# Reading a minibinder's interface with cellulose synthase

The target is cellulose synthase from Acetobacteraceae, possibly a single domain of it: MSLFLREFASGFDEQVGQDARNRFLRTVGANMAARLALPRCDTVEELELEINALLSLIGWGQAGLTLDRDRQCLQVRHRGLPRIGALGAPAGYWLAACLAGMYETWIGRQPGAQNDCVMTWRPDQDCPDGTIVLDYGAVQK

The starting design is a minibinder of 64 residues: MSAAEERRYDLRLARRKIRRFRRAGDPDEVLLREAIAHARDRAAESGDPEFEEAVRELEEILRQ

The predicted pose of the binder on its target:
Amino acid sequence: MSLFLREFASGFDEQVGQDARNRFLRTVGANMAARLALPRCDTVEELELEINALLSLIGWGQAGLTLDRDRQCLQVRHRGLPRIGALGAPAGYWLAACLAGMYETWIGRQPGAQNDCVMTWRPDQDCPDGTIVLDYGAVQK
Amino acid sequence: MSAAEERRYDLRLARRKIRRFRRAGDPDEVLLREAIAHARDRAAESGDPEFEEAVRELEEILRQ
């Protein structure tokens, strides 16, 4: 991992704080997904395959998508997001908000996507095997 | 996942990337070169002729 990236991320957080950093990174992720637009997908399996093809172009790992009917969300298990030291939440996943913006945009633009769904993740989750879990679903009250 | 299953999955990804680049009127050269490098690594690692073909197809797109 580049010294520049570690110092940039640390300095960014110090200047603006975690919340502003996450808001900015969500916008970056949305813009990345808009540049790398998905085709229309008819199944979750097709959606996963297309997302993984795009992720491989930027070296950001691989997604596993699961429809969770009990929680009424589409769960994304993401493995191999580049780590930046111990920065961010979960530790090392400073880029997590960027992933959230990417997935929110990719999934939200599919035909039949429900309005008012957002991508969220638990900042305190334990990331076994380097896997971060994110959920796409309606905002809970 | 076994090594063979992983190779088949990576090949599916490579074919999706080829399709995307062929449909683009002016494909992003940086991303295209990343796809070529990835396919070359897979070809060298496995010796699989389908990855060798993927490399050739991507290189043809780059030359256009």

The site is a mostly helical patch of the target. L49, A53, L54 and L57 offer nonpolar surface, N52 and S56 offer hydrogen bonds, and E45, E46 and E50 supply negative charge. Beside them lie R35 and a loop running from L36 to P39.

The binder starts with Y9, R12, L13, R16, K17, R20 and F21 of its first helix against this patch, joined by L31 of its second helix. Every structure here, and every gain, loss or tie, is a computed estimate rather than a measurement. Each candidate is built from the working design, the best so far, and compared with it.

## 1. L31I and A35G

Q: Suppose L31I and A35G are present. Does the design become a poorer binder?

A: Yes, a far poorer one by prediction. In the second helix, binder L31 rests on target L57 and A35 grazes it; the candidate cannot be placed reliably. Isoleucine changes the packing shape and glycine may loosen the helix, so either could be responsible.

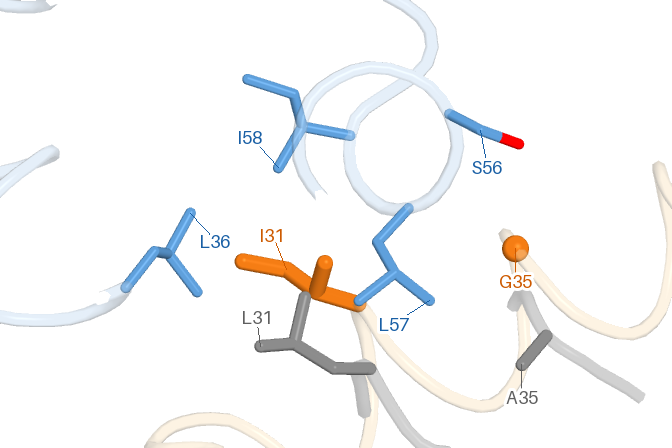
L31I and A35G near target L36, L57 and I58, with old side chains gray, new ones orange and target residues blue. These views use one predicted model apiece and draw its polar contacts as dashes; the text follows the consensus of the predictions, so the two can differ.

## 2. L13V and R20M

Q: Do L13V and R20M impair binding?

A: Yes, predicted binding is badly impaired. Binder L13 lies against target L49, N52 and A53, while R20 touches target L54 and hydrogen-bonds to the A37 backbone. Valine has less reach and methionine's side chain cannot donate that bond, but no dependable structure shows which matters.

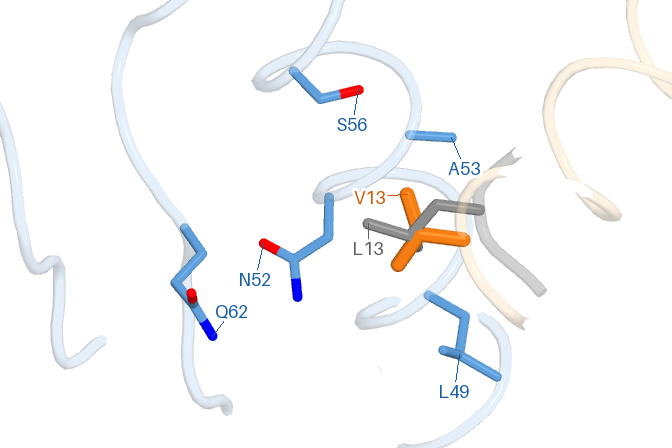
L13V beside target L49, N52 and A53.

## 3. R16Y and L31I

Q: Where does the candidate with R16Y and L31I land relative to the working design?

A: Far below it in predicted binding. Binder R16 leans on target L49 and forms a salt bridge with E50, which neutral tyrosine cannot do. The candidate's placement is uncertain, and L31I may share the blame.

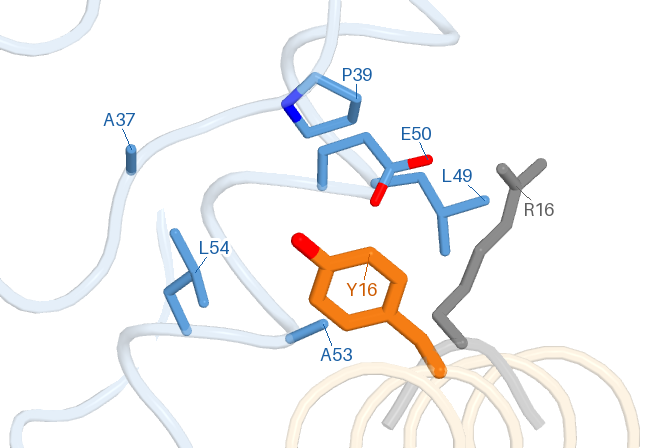
R16Y beside target L49, E50 and A53.

## 4. Y9K and A35Y

Q: How does the candidate with Y9K and A35Y stack up against the working design?

A: It is predicted to fall far behind. Binder Y9 covers target L49 and hydrogen-bonds to N52. The replacements remove that ring and put a bulky one near target L57. No convincing complex emerges to separate their effects.

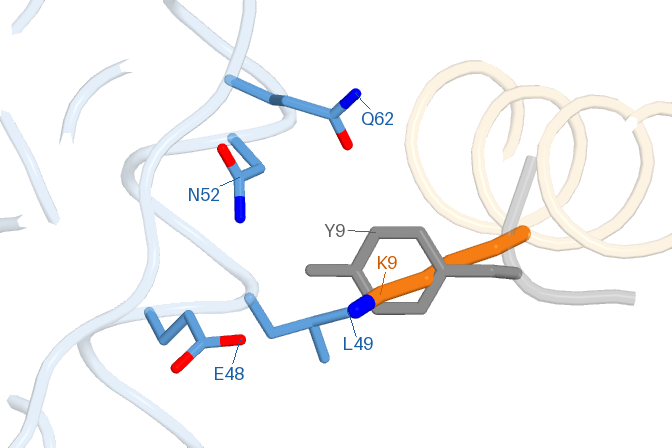
Y9K near target E48, L49 and N52.

## 5. L13F and R20K

Q: If we make L13F and R20K, do we lose affinity?

A: Yes, predicted affinity falls steeply. Phenylalanine may fit poorly where leucine meets target L49, N52 and A53. Lysine keeps arginine's charge but may miss its bond to the target's A37 backbone. Both ideas are tentative, since the binding arrangement is unresolved.

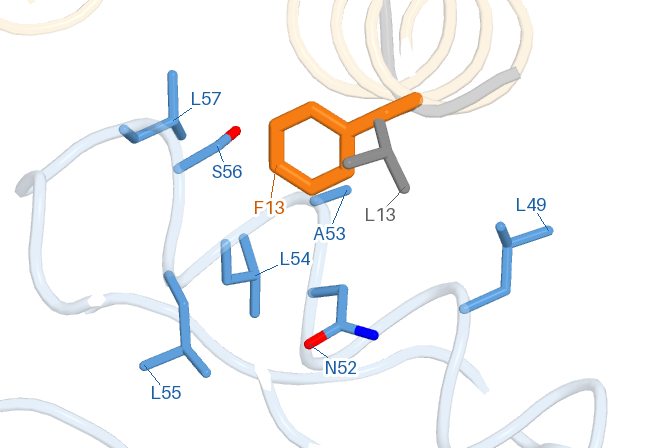
L13F overlaid on the earlier design's pose, with target L49, N52 and A53.

## 6. Y9I and R16L

Q: Can you tell me where the candidate with Y9I and R16L stands?

A: Behind the working design in computed binding. Binder I9 keeps neither of tyrosine's contacts with target L49 and N52. Binder L16 sits against target L49, E50 and A53 but cannot form the salt bridge. Nonpolar packing apparently does not make up for the combined losses.

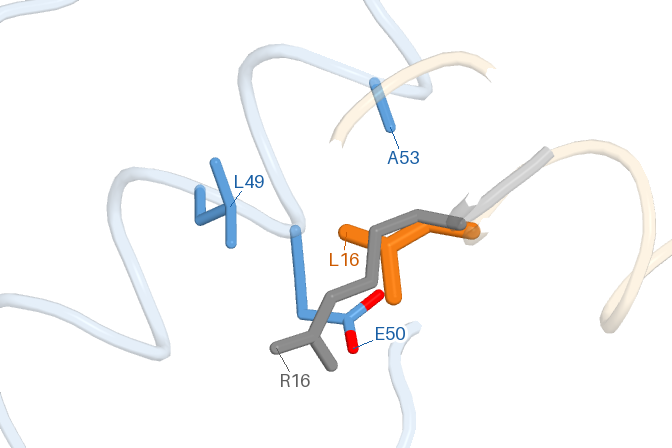
R16L beside target L49, E50 and A53.

## 7. R16M and A35P

Q: Suppose we introduce R16M and A35P. Is the result a poorer binder?

A: Yes, it is predicted to be much poorer. Methionine gives up the charge that pairs with target E50, and proline may distort the second helix near target L57. The model finds no trustworthy placement, and the starting sequence remains the working design.

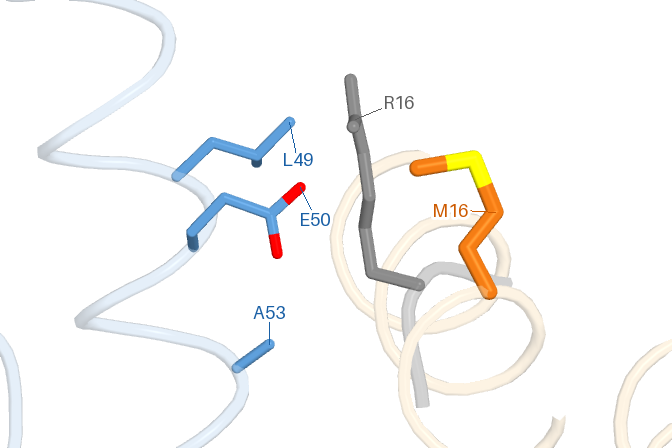
R16M overlaid on the earlier design's pose, with target L49, E50 and A53.

## 8. E29P and H38Q

Q: Do E29P and H38Q impair binding?

A: No, they improve predicted binding, and both enter the working design. Neither original residue, each in the second helix, holds a consistent contact with the target. Binder Q38 now hydrogen-bonds to the backbone of target S56, while P29 still has no regular partner. The new bond is a plausible cause, although proline could contribute by shaping the binder itself.

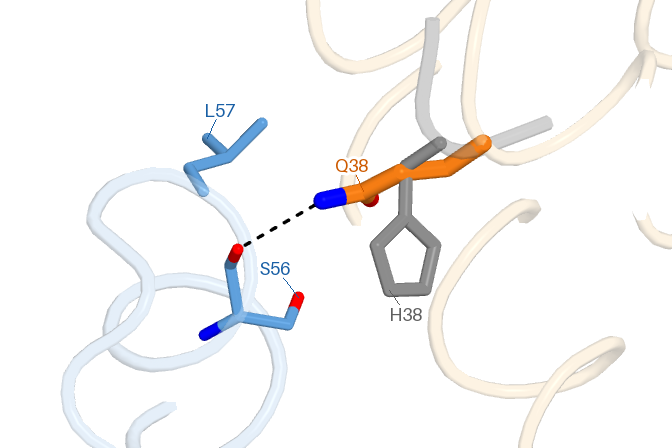
H38Q beside target S56 and L57.

## 9. R12Q

Q: Where does R12Q land relative to the working design?

A: About on par in predicted binding, so R12 stays. In the working design, this arginine forms a salt bridge with target E45 and rests on L49. Glutamine keeps only the L49 contact, which suggests that this salt bridge adds little.

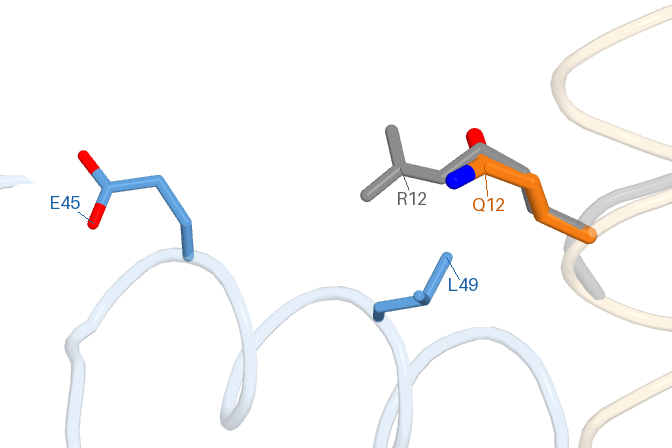
R12Q beside target E45 and L49.

## 10. Y9D

Q: How does Y9D stack up against the working design?

A: Far behind, by prediction. Aspartate loses tyrosine's contacts with target L49 and N52, and binder R12 loses its bridge to target E45. A short acidic side chain seems a poor substitute for a ring that covers a leucine amid acidic neighbours.

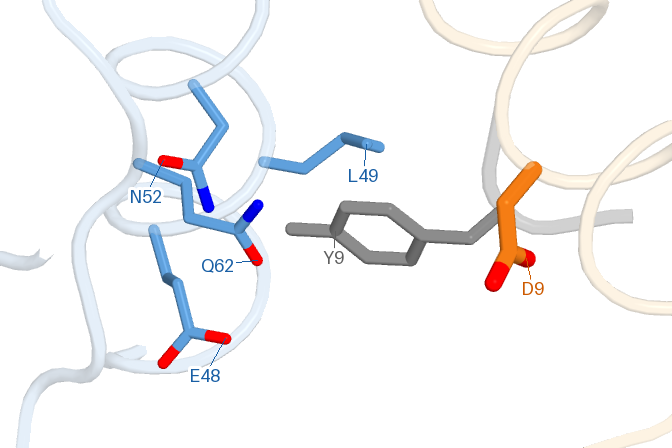
Y9D near target E48, L49 and N52.

## 11. R12S and F21V

Q: If we make R12S and F21V, do we lose affinity?

A: Yes, computed affinity drops sharply. Binder R12 reaches target E45 and L49, and F21 lies on target L57; the candidate has no well-defined placement. Shortening both side chains may strip packing from both ends of the interface, though neither change is tested alone.

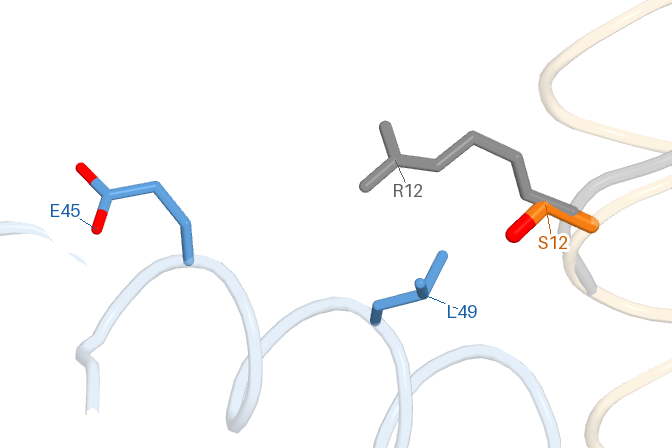
R12S near target E45 and L49.

## 12. A35K

Q: Can you say where A35K stands against the working design?

A: Far behind it in predicted binding. Binder A35 only brushes target L57, yet with lysine there the complex cannot be modelled confidently. A residue with little target contact may still have little room for a longer, charged side chain.

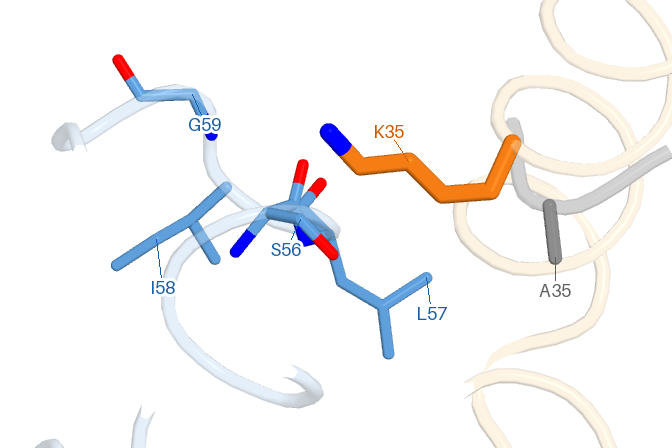
A35K overlaid on the earlier design's pose, with target S56, L57 and I58.

## 13. R16E and E34S

Q: Suppose R16E and E34S are present. Does the design bind more poorly?

A: Yes, far more poorly in the prediction. Binder E16 still touches target L49, but sets a negative charge beside E50, arginine's former salt-bridge partner. Binder position 34 skims target L57 both before and after. Repulsion is the likelier explanation, although E34S cannot be excluded.

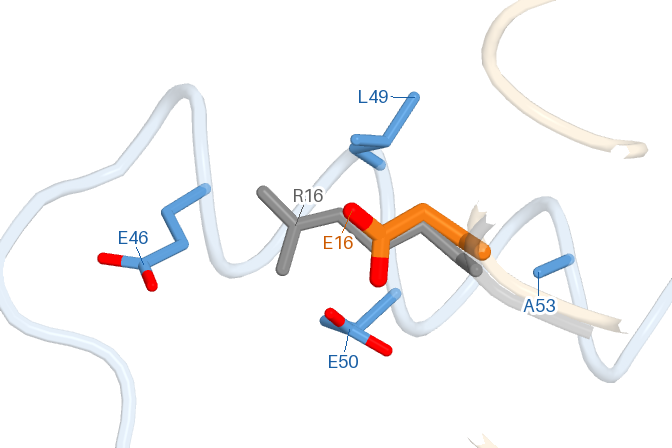
R16E beside target E46, L49 and E50.

## 14. Y9R

Q: Does Y9R impair binding?

A: Yes, modelled binding suffers greatly. Arginine merely grazes target Q62, giving up tyrosine's hold on L49 and N52. Binder R12 also loses its contacts with target E45 and L49, so tyrosine may help seat this whole end of the helix.

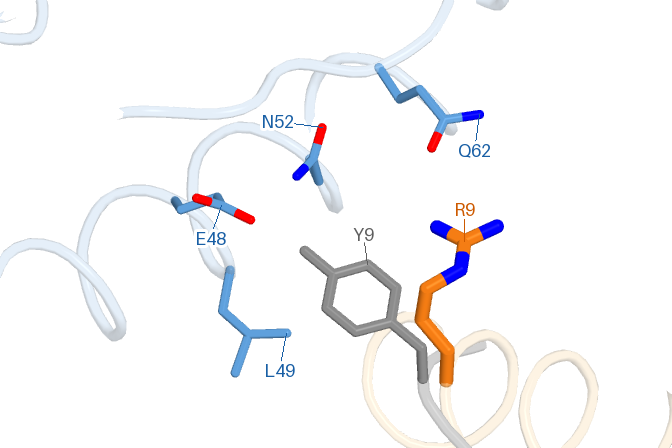
Y9R near target L49, N52 and Q62.

## 15. L13K

Q: Where does L13K land relative to the working design?

A: Above it in predicted binding, and K13 is carried forward. Lysine keeps leucine's packing against target N52 and A53 but leaves L49. Elsewhere, salt bridges appear from binder R16 to target E46 and from binder R19 to target E50. Lysine's hydrocarbon stem probably supplies enough packing, while its charge suits the acidic surroundings.

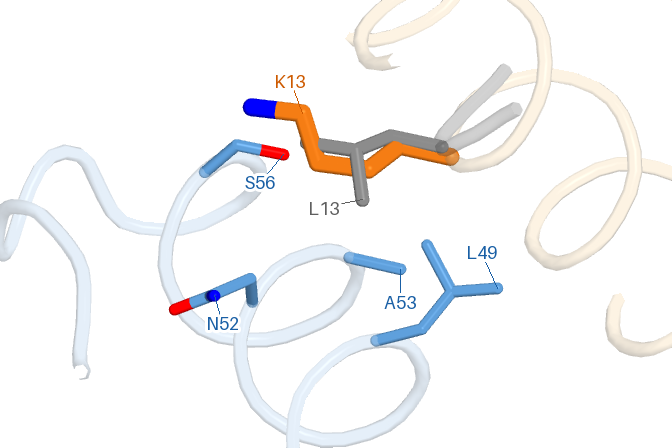
L13K beside target L49, N52 and A53.

## 16. K13Q and A35M

Q: How does the candidate with K13Q and A35M stack up?

A: Far behind the working design, as computed. Glutamine removes the positive charge beside target N52 and A53, and methionine adds bulk where alanine skims target L57. With no reliable bound structure, either or both could explain the loss.

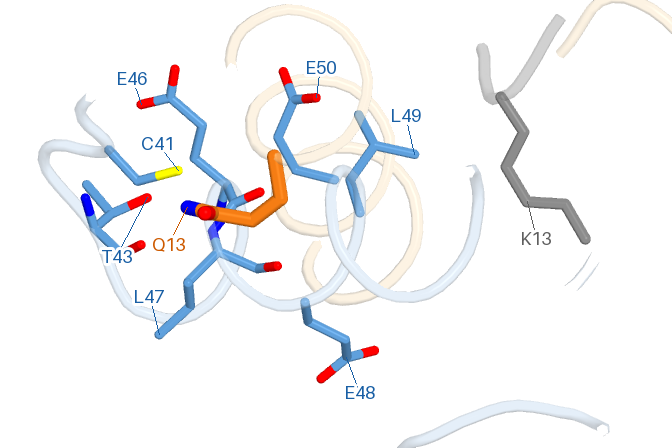
K13Q overlaid on the earlier design's pose, with target E46, L49 and E50.

## 17. A35Y

Q: If we make A35Y alone, do we lose affinity?

A: Yes, a large loss is predicted. Alanine's light touch on target L57 gives way to an uncertain placement of the whole binder. Neutral tyrosine fares as badly here as charged lysine, which points to size as their shared problem.

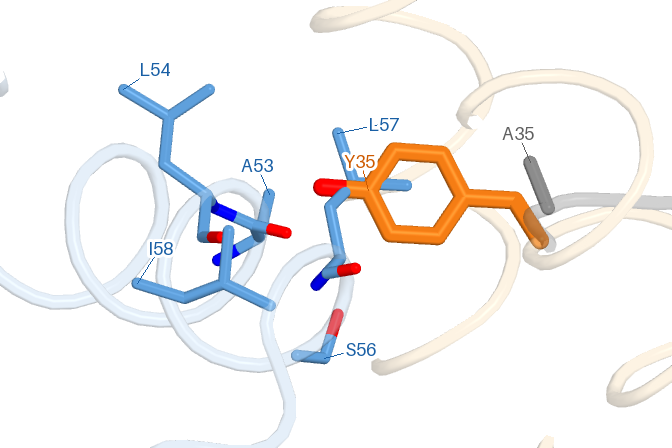
A35Y overlaid on the earlier design's pose, with target S56, L57 and I58.

## 18. R20Y and A24Q

Q: Can you tell me where the candidate with R20Y and A24Q stands?

A: Ahead of the working design in predicted binding, and both replacements are kept. Beforehand, binder R20 hydrogen-bonds to the target backbone at R35 and A37 and lies against L36 and L54. Tyrosine keeps all but the A37 bond and adds packing on target L57. In the binder's loop, Q24 brushes target R35, whereas alanine has no lasting contact.

Binder R23 also gains contact with target P39, while R19 loses its bridge to target E50. Broader nonpolar coverage may outweigh the lost polar contacts, but the credit belongs to the pair.

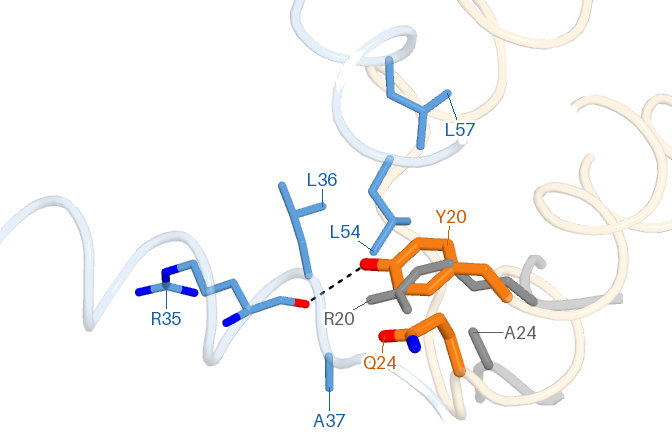
R20Y and A24Q near target R35, L36, A37, L54 and L57.

## 19. Y9L and L31Q

Q: Suppose we introduce Y9L and L31Q. Is the result a poorer binder?

A: Yes, it is expected to be far poorer, and neither replacement is kept. Leucine cannot supply tyrosine's hydrogen bond to target N52. Glutamine puts a polar group where binder L31 lightly meets target L36, L57 and I58. Either could hurt, but the modelled complex is too uncertain to say.

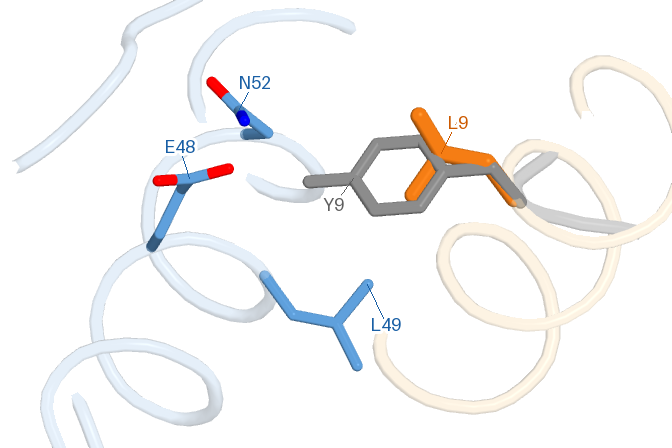
Y9L overlaid on the earlier design's pose, with target E48, L49 and N52.

## What this target wants from a binder

The best design overall carries L13K, R20Y, A24Q, E29P and H38Q: MSAAEERRYDLRKARRKIRYFRRQGDPDPVLLREAIAQARDRAAESGDPEFEEAVRELEEILRQ

It is predicted to bind far better than the starting design, and its interface is modelled with confidence.

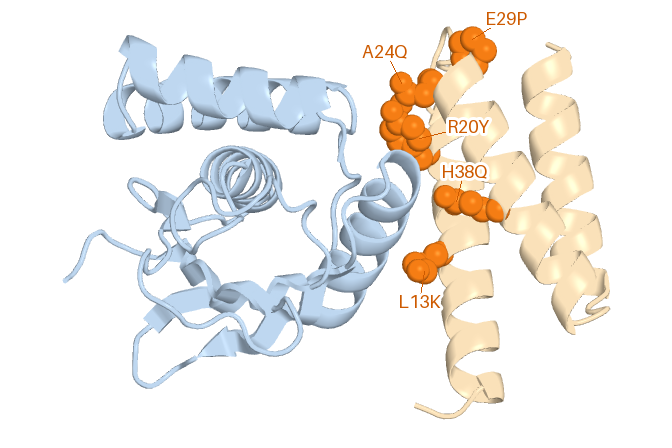
The whole final complex, with the target pale blue, the binder pale orange and side chains that differ from the start as orange spheres.

The predictions favor a first helix that combines packing with polar bonds. At binder position 9 they favor tyrosine, covering target L49 and bonding to N52. At 13, lysine is preferred to leucine, and at 16, arginine pairs with target E46 and E50. Position 12 accepts glutamine, which preserves the contact with target L49.

Farther along, binder Y20, introduced together with Q24, covers target L36, L54 and L57 and bonds to the R35 backbone. Binder K17 and F21 also rest on target L57, with K17 bonding to S56, although neither is tested alone. Binder R23 and Q38 provide hydrogen bonds to the target backbone at A37 and S56, respectively.

The clearest things to avoid, by prediction, are aspartate or arginine at binder position 9 and a large side chain in place of A35. Paired replacements give less direct warnings against removing or reversing the charge at 16, shrinking F21, replacing L31, or putting glycine or proline at 35.